# A nanobody against a Spirochaetota cupin

The target is a cupin type-2 domain-containing protein from Spirochaetota: MDYSINENDVPWTPHPTGLDGVEMKKLRSKENGTFQESIALVKIERGALVPSHIHQKEDDNLYILAGSGKMKVADKLYELKKGVQITVPAGIQHEIFDITEELLIYDVFAPGTF

The starting binder is a 124-residue nanobody: QVKLEESGGGSVQTGGSLRLTCAASGRTSSIKAVGWFRQAPGKEREFVSGIIFEFSIIGYADSVKGRFTISRDNAKNTVDLQMNSLKPEDTAIYYCAALTKFHWIRLIGKYDYWGQGTQVTVSS

Predicted starting complex, target first:
Amino acid sequence: MDYSINENDVPWTPHPTGLDGVEMKKLRSKENGTFQESIALVKIERGALVPSHIHQKEDDNLYILAGSGKMKVADKLYELKKGVQITVPAGIQHEIFDITEELLIYDVFAPGTF
Amino acid sequence: QVKLEESGGGSVQTGGSLRLTCAASGRTSSIKAVGWFRQAPGKEREFVSGIIFEFSIIGYADSVKGRFTISRDNAKNTVDLQMNSLKPEDTAIYYCAALTKFHWIRLIGKYDYWGQGTQVTVSS
């Protein structure tokens, strides 16, 4: 088992849900022996939308590495910019929109989902 | 290649509950999402609820939100729809459907595989 991964060795691939303008690098997943959480980089193009949705089982933990946008979590609105961290608990509705600069996100789902 | 079978339909009075089960067999590893749809007599088929397997993403039609709960059992290859607080308007044939390619933008897109349907009747 290799405990280290360099993101430069991981290609961007279309997001598994088929969202237009959303790409993903799976850093830690079932494929490399990670089962308690899932870790990815997510890239969201300017002008794209992540529609309102709920994760039934997973907390969705986002750390914004770059870019600008907005995120609604339940009835609360947050501006997204470098350094912002948001935790969306399982069962809580959320949406990402008004993306004015491409977002780069370090994303951790717990428990693991991919 | 994928086969879906619905069960759990029946008749209940207003305010009652039913649990529908969608059992998948065949190439179940290719399934990315399951949706529940319903069709009342003389009406077009409508989306009720859906679940995307990766990320456990769930959705509900406005008319059932808060009353219906979708859930998945990976070990049994089933997706259940728990229907509470049933109303006469919920009377319909309920179908489960499976996607091997999911289009996020529209939860009510075309699905690749369909079950035969199960009747749900809610009396006043």

The site combines target strand residues, including Lys26, His53 to His55 and Phe109, with loops around Pro16, Gln56 and Phe114. The nanobody first engages it mainly through CDR2. Binder Ser56 and Ile58 pair their backbones with target Gln56 and Ile54, binder Phe55 nestles among the target's rings, and binder Glu54 forms a salt bridge with target Lys26.

All structures and changes in binding described here are computed, and none is confirmed by experiment. Residues are numbered sequentially along each chain, not by an antibody scheme. Each variant is made from and compared with the reference, the best design so far.

## E54D and H103G

Once E54D and H103G are in the sequence, predicted affinity is higher. The shorter Asp54 keeps its contact with target Pro16 but gives up Phe114 and the salt bridge to Lys26. In CDR3, His103 has no stable partner, whereas Gly103 grazes target Pro16 to Gly18, and neighboring binder Phe102 gains packing against target Pro14 and His15. Removing the histidine may let CDR3 settle closer, although neither edit is tested alone. Both are carried forward.

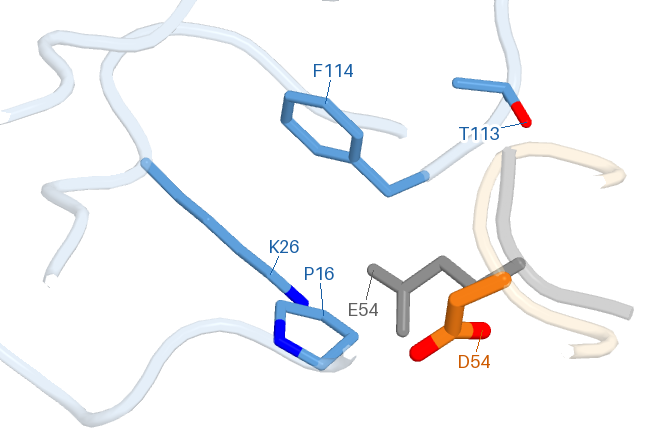
E54D, with the old side chain in gray, the new in orange, and target Pro16, Lys26, Thr113 and Phe114 in blue. Here and below, any dashes link polar atoms that lie close in one sampled model; the text follows the consensus of the predictions, so the two can differ.

## G103R and G109D

In the variant with G103R and G109D, the predicted interaction is greatly weakened. No reliable bound structure emerges. In the reference, binder Gly103 lies beside target Thr17 and Gly18, while binder Gly109 makes no lasting contact. A bulky arginine could crowd the target loop, but this is an inference. The reference stands.

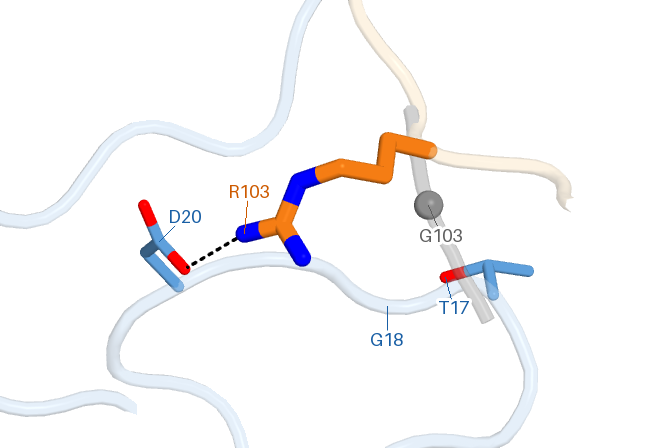
G103R beside target Thr17, Gly18 and Asp20.

## I58H and F102Y

For this binder, I58H with F102Y is predicted to be roughly neutral. His58 retains the backbone hydrogen bond to target Ile54 and the contact with Gln56, but no longer packs against Ile54. Tyr102 covers target Pro14, His15 and Pro16 just as phenylalanine does. The largely conserved interface fits the outcome, and neither edit is kept.

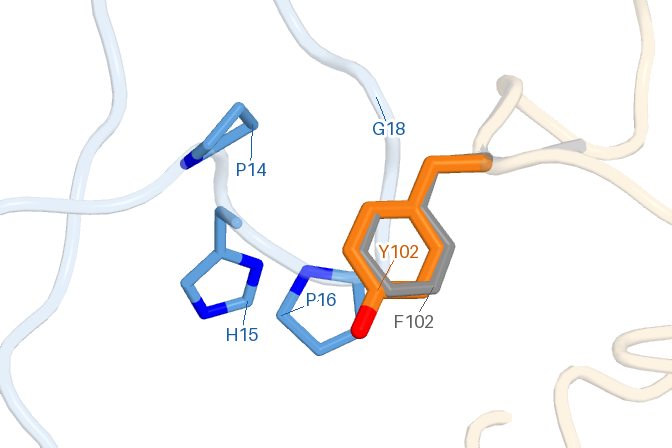
F102Y with target Pro14, His15, Pro16 and Gly18.

## F55T and I57R

Next to the reference, the variant with F55T and I57R is predicted to bind far worse. It cannot be placed on the target with confidence and is set aside. Binder Phe55 normally meets target His15, Pro16, Met24, Phe109, Thr113 and Phe114, while binder Ile57 rests on target His53 and His55. Threonine probably underfills that largely nonpolar pocket, and arginine puts a long, charged chain where a compact hydrocarbon sat.

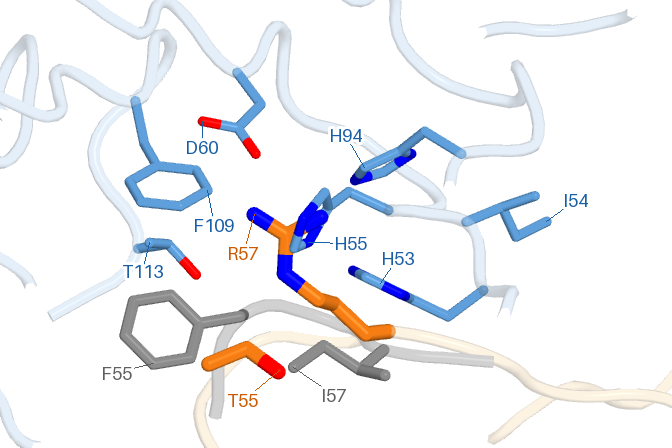
F55T and I57R laid onto the reference pose, with target His53, His55, Phe109 and Thr113.

## S56L and G103N

As a result of S56L and G103N, much predicted affinity is lost. The modeled complex is too uncertain to read. Leucine cannot replace the hydroxyl with which binder Ser56 hydrogen-bonds to target Glu58, and Asn103 adds bulk beside the target's Thr17 loop. Either could be responsible, and both are dropped.

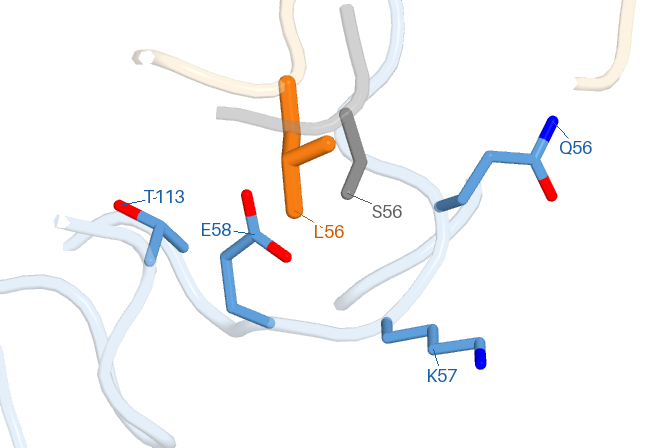
S56L among target Gln56, Lys57, Glu58 and Thr113.

## I52V and I57V

Modeled together, I52V and I57V appear to impair binding. Each removes one carbon from a CDR2 side chain. Ile52 packs against target Thr17, whereas Val52 only brushes it and Pro16. Val57 keeps target His53 and picks up Thr17, but loses His55. Thinner packing is a plausible cause, and the reference keeps both isoleucines.

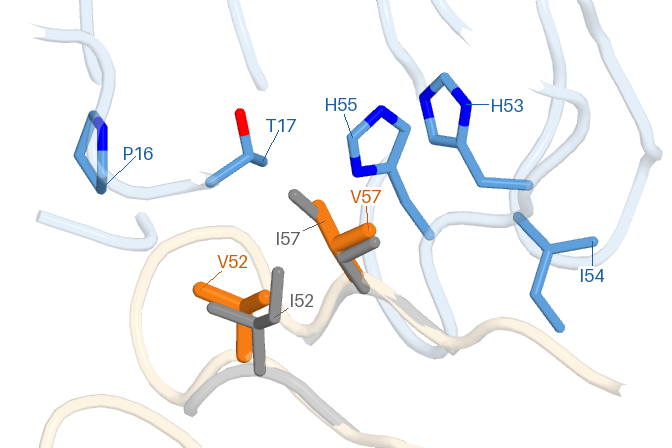
I57V and I52V with target Pro16, Thr17, His53 and His55.

## D54E and F55L

With D54E and F55L in place, affinity is expected to be higher. The restored Glu54 again reaches target Phe114 and forms the salt bridge with Lys26. Leu55 lets go of target His15 and Met24, yet retains Pro16, Phe109, Thr113 and Phe114, along with its backbone hydrogen bonds to target His55 and Thr113.

The pocket therefore seems not to need an aromatic ring, though the gain cannot be divided between the edits. The return of glutamate also suggests that the earlier improvement did not depend on aspartate. This variant becomes the reference.

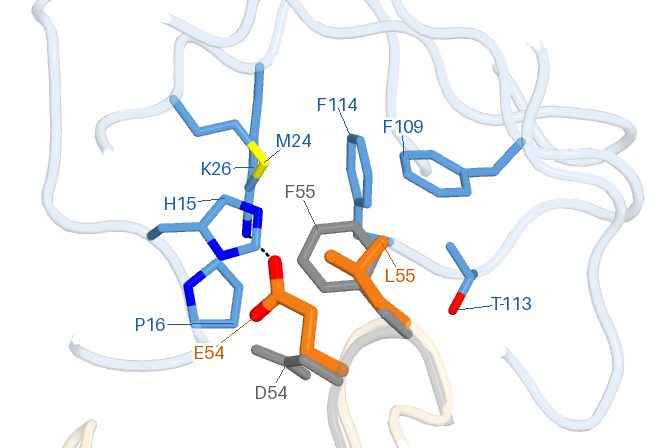
F55L and D54E with target Pro16, Met24, Lys26, Phe109 and Phe114.

## L55K and F102W

In the variant carrying L55K and F102W, the computed interaction is much weaker. No dependable binding geometry is found. Lys55 would bring a charge against target Phe109 and Phe114, where shedding water is likely to be costly, and Trp102 would have to fit a larger ring against target Pro14 to Pro16. Neither edit is retained.

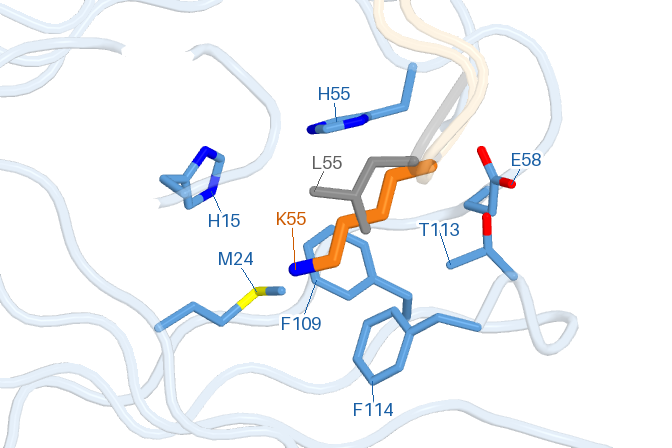
L55K laid onto the reference pose, with target Met24, His55, Phe109 and Phe114.

## I52T, F102Y and G109D

For this binder, the combination of I52T, F102Y and G109D is predicted to help binding. Tyr102 keeps the ring packing on target Pro14 to Pro16 and adds a hydrogen bond to target Lys26, already the partner of binder Glu54. Thr52 only skims target Pro16, where isoleucine packs against both Pro16 and Thr17, and Asp109 has no steady partner. Elsewhere, binder Ser56 gains contact with target Lys57, and binder Ile57 with target Thr17.

The new hydrogen bond is an attractive explanation, but it is absent when F102Y accompanies I58H, so it seems to depend on context. That G109D is tolerated here points toward arginine as the trouble in the pairing with G103R. All three edits enter the reference.

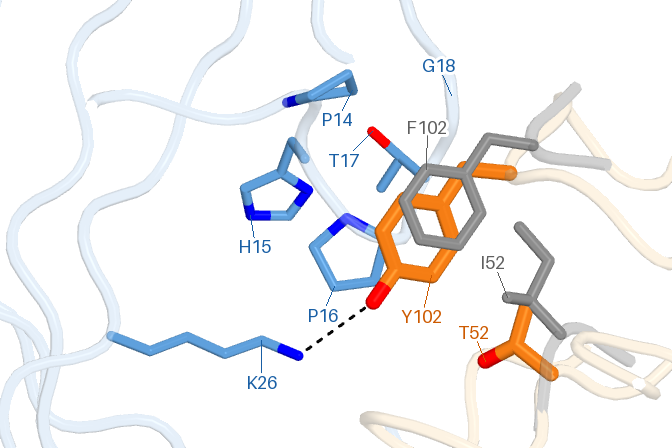
F102Y and I52T with target Pro14 to Gly18 and Lys26.

## F53G, E54V and S56G

Compared with the reference, the variant with F53G, E54V and S56G is expected to bind far worse. Its position on the target is unresolved. Binder Phe53 has only a glancing contact with target Thr113, but the other edits remove side chains that bond to target Lys26 and Glu58. Two new glycines may also loosen CDR2. The reference is unchanged.

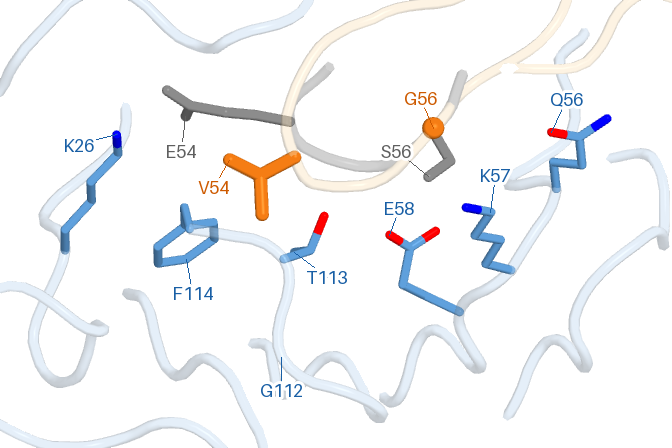
S56G and E54V laid onto the reference pose, with target Lys26, Gln56, Glu58 and Phe114.

## L55I, S56F and I58M

As a result of L55I, S56F and I58M, computed affinity falls sharply. Ile55 and Met58 preserve their predecessors' contacts. Phe56 keeps its backbone pairing with target Gln56 but loses packing on Gln56 and Lys57, and it lies against target Glu58 without a hydrogen bond. The backbone of binder framework residue Ile70 also loses its bond to target Gln56. These changes suggest position 56 as the cause without isolating it, and the variant is discarded.

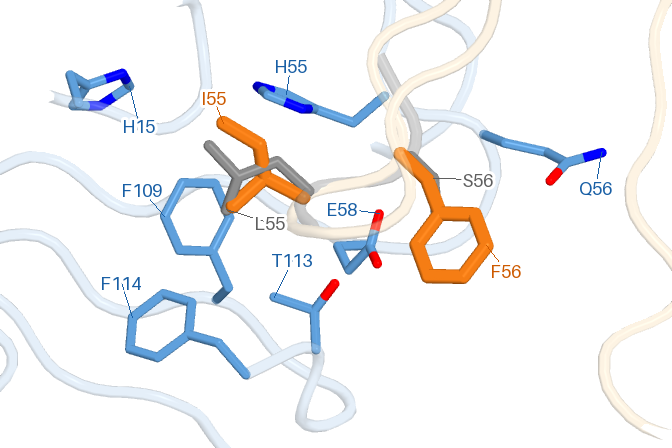
L55I and S56F with target His55, Gln56, Glu58, Phe109 and Phe114.

## E54V, Y102L and W104Y

Modeled as a set, E54V, Y102L and W104Y appear to impair binding severely. No trustworthy complex results. The first two edits remove both polar partners of target Lys26. The third shrinks binder Trp104, which in the reference lies against target Leu19 and Pro51 and pairs its backbone with target Thr17. Any of these could matter, and none is kept.

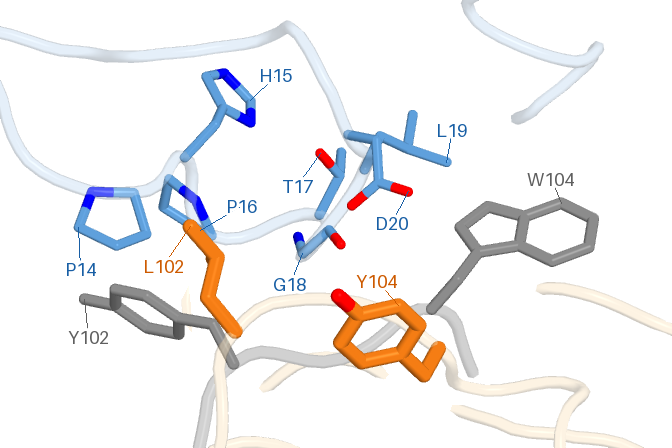
W104Y and Y102L laid onto the reference pose, along target Pro14 to Asp20.

## L55S and Y102L

Once L55S and Y102L are introduced, predicted affinity is far lower. The binder finds no well-defined placement. Serine is probably too small and polar to replace Leu55 against target Pro16, His55, Phe109 and Phe114, while Leu102 lacks both the ring and the hydroxyl that tyrosine uses. The reference stands.

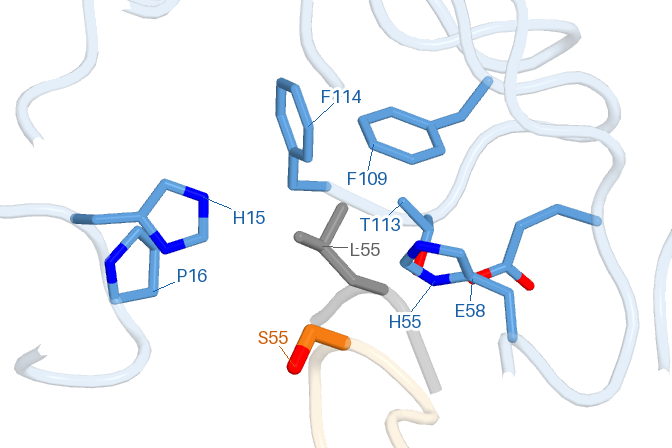
L55S among target Pro16, His55, Phe109 and Phe114.

## L55F and I58V

In the variant with L55F and I58V, the modeled interaction is weakened. Phe55 regains target His15 and Met24, and Val58 keeps the partners of isoleucine. However, binder Glu54 loses target Pro16, binder Ile57 loses target Thr17, and binder Tyr102 no longer bonds to target Lys26. The larger ring may win local contacts at its neighbors' expense, though the smaller valine could also contribute. Both edits are dropped.

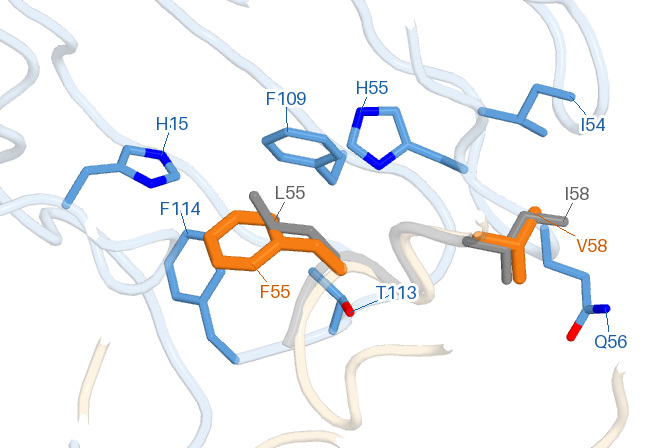
L55F and I58V with target His15, Ile54, Gln56, Phe109 and Phe114.

## S56G and Y102F

For this binder, S56G with Y102F is predicted to hinder binding. Each edit removes a hydroxyl. Gly56 retains only the backbone pairing with target Gln56, and Phe102 keeps its packing but cannot bond to target Lys26. Binder Ile51 gains contact with target Gln56, but binder Ile70 loses its bond there, and Leu55 stops packing on target His55. The result is consistent with useful hydrogen bonds to target Glu58 and Lys26, and the reference keeps both hydroxyls.

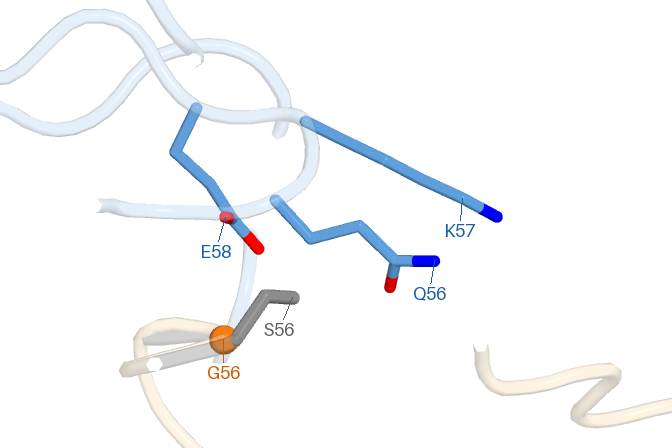
S56G beside target Gln56, Lys57 and Glu58.

## I57G and I58L

Next to the reference, the variant with I57G and I58L is computed to bind far worse. No convincing bound arrangement remains. Glycine removes the side chain that spans target Thr17, His53 and His55. It may also loosen the adjoining backbone, where binder residue 58 pairs with target Ile54. Leucine is chemically the milder change, but its share is unknown, and neither is adopted.

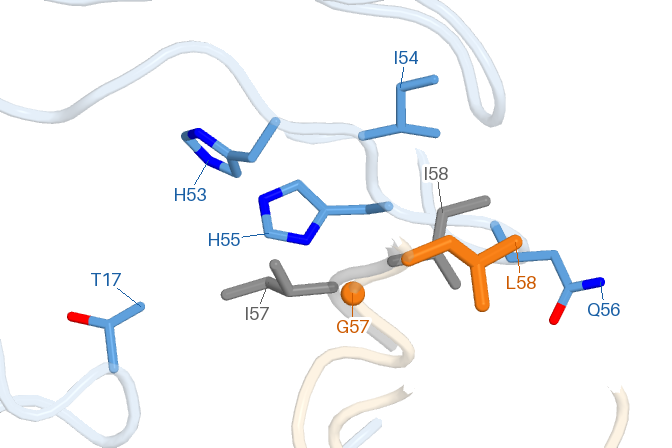
I58L and I57G with target Thr17 and His53 to Gln56.

## S56F and G103I

As a result of S56F and G103I, a great deal of predicted affinity is lost. Phe56 holds on to target Gln56 but loses Lys57 and the hydrogen bond to Glu58, and the bond from binder Ile70 disappears again. Ile103 touches target Thr17 and Gly18 as lightly as glycine does, while adjacent Tyr102 loses target His15 and Lys26. Added bulk at either position may displace its neighbors. The variant is set aside.

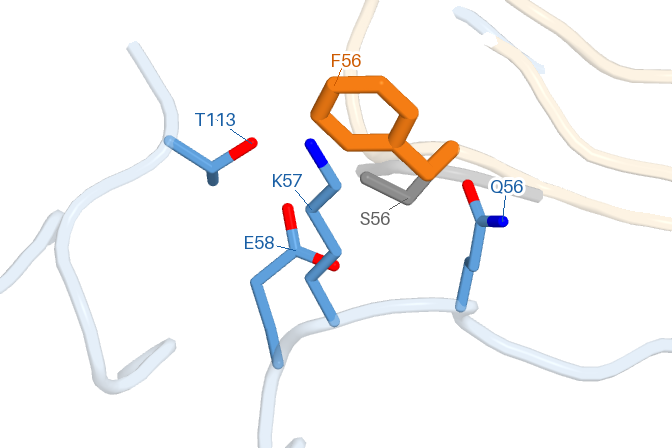
S56F with target Gln56, Lys57, Glu58 and Thr113.

## S56E and Y102D

Modeled together, S56E and Y102D appear to impair binding greatly. Glu56 gains a hydrogen bond to target Gln56 but places its negative charge near target Glu58. Binder Ile51 and Arg72 pick up contacts with target Gln56 as Ile70 loses its own. Asp102 retains only target Pro14, giving up His15, Pro16 and Lys26. Charge repulsion and lost ring packing probably outweigh the additions, and neither edit is kept.

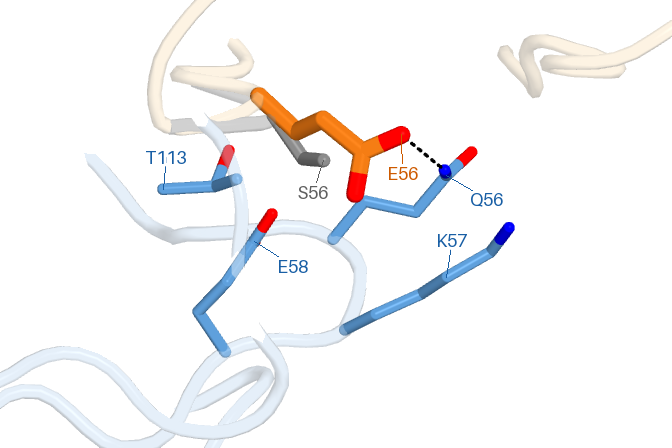
S56E with target Gln56, Lys57, Glu58 and Thr113.

## The resulting design

The best design overall is the reference established by I52T, F102Y and G109D, which also carries F55L and H103G: QVKLEESGGGSVQTGGSLRLTCAASGRTSSIKAVGWFRQAPGKEREFVSGITFELSIIGYADSVKGRFTISRDNAKNTVDLQMNSLKPEDTAIYYCAALTKYGWIRLIDKYDYWGQGTQVTVSS

It is predicted to bind far better than the starting nanobody, and its interface is modeled with confidence.

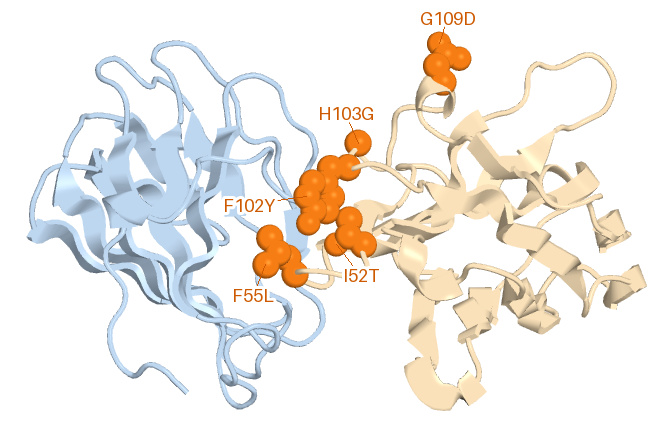
The final complex, with the target in pale blue, the binder in pale orange, and side chains that differ from the start as orange spheres.

## What the target wants from a binder

The predictions favor an interface carried by binder residues 54 to 58 in CDR2. Position 54 suits a glutamate, long enough to reach target Lys26. Position 55 suits a hydrophobic side chain against target Phe109 and Phe114, with leucine in the best design. Position 56 favors serine, which is small and bonds to target Glu58; every variant replacing it fares worse. Isoleucines at 57 and 58 cover the target strand from His53 to His55, although position 58 can keep its backbone bond with other side chains.

In CDR3, the predictions favor an aromatic ring at 102 over target Pro14 to Pro16, preferably a tyrosine that reaches Lys26. They also favor glycine at 103 and keeping Trp104 against target Leu19 and Pro51.

Because the edits come in groups, these preferences are inferences. The predictions argue against polar or charged residues at binder position 55, bulk or negative charge at 56, a shortened or charged side chain at 57, loss of the ring at 102, added bulk at 103, and leaving target Lys26 without a partner once it has gained them.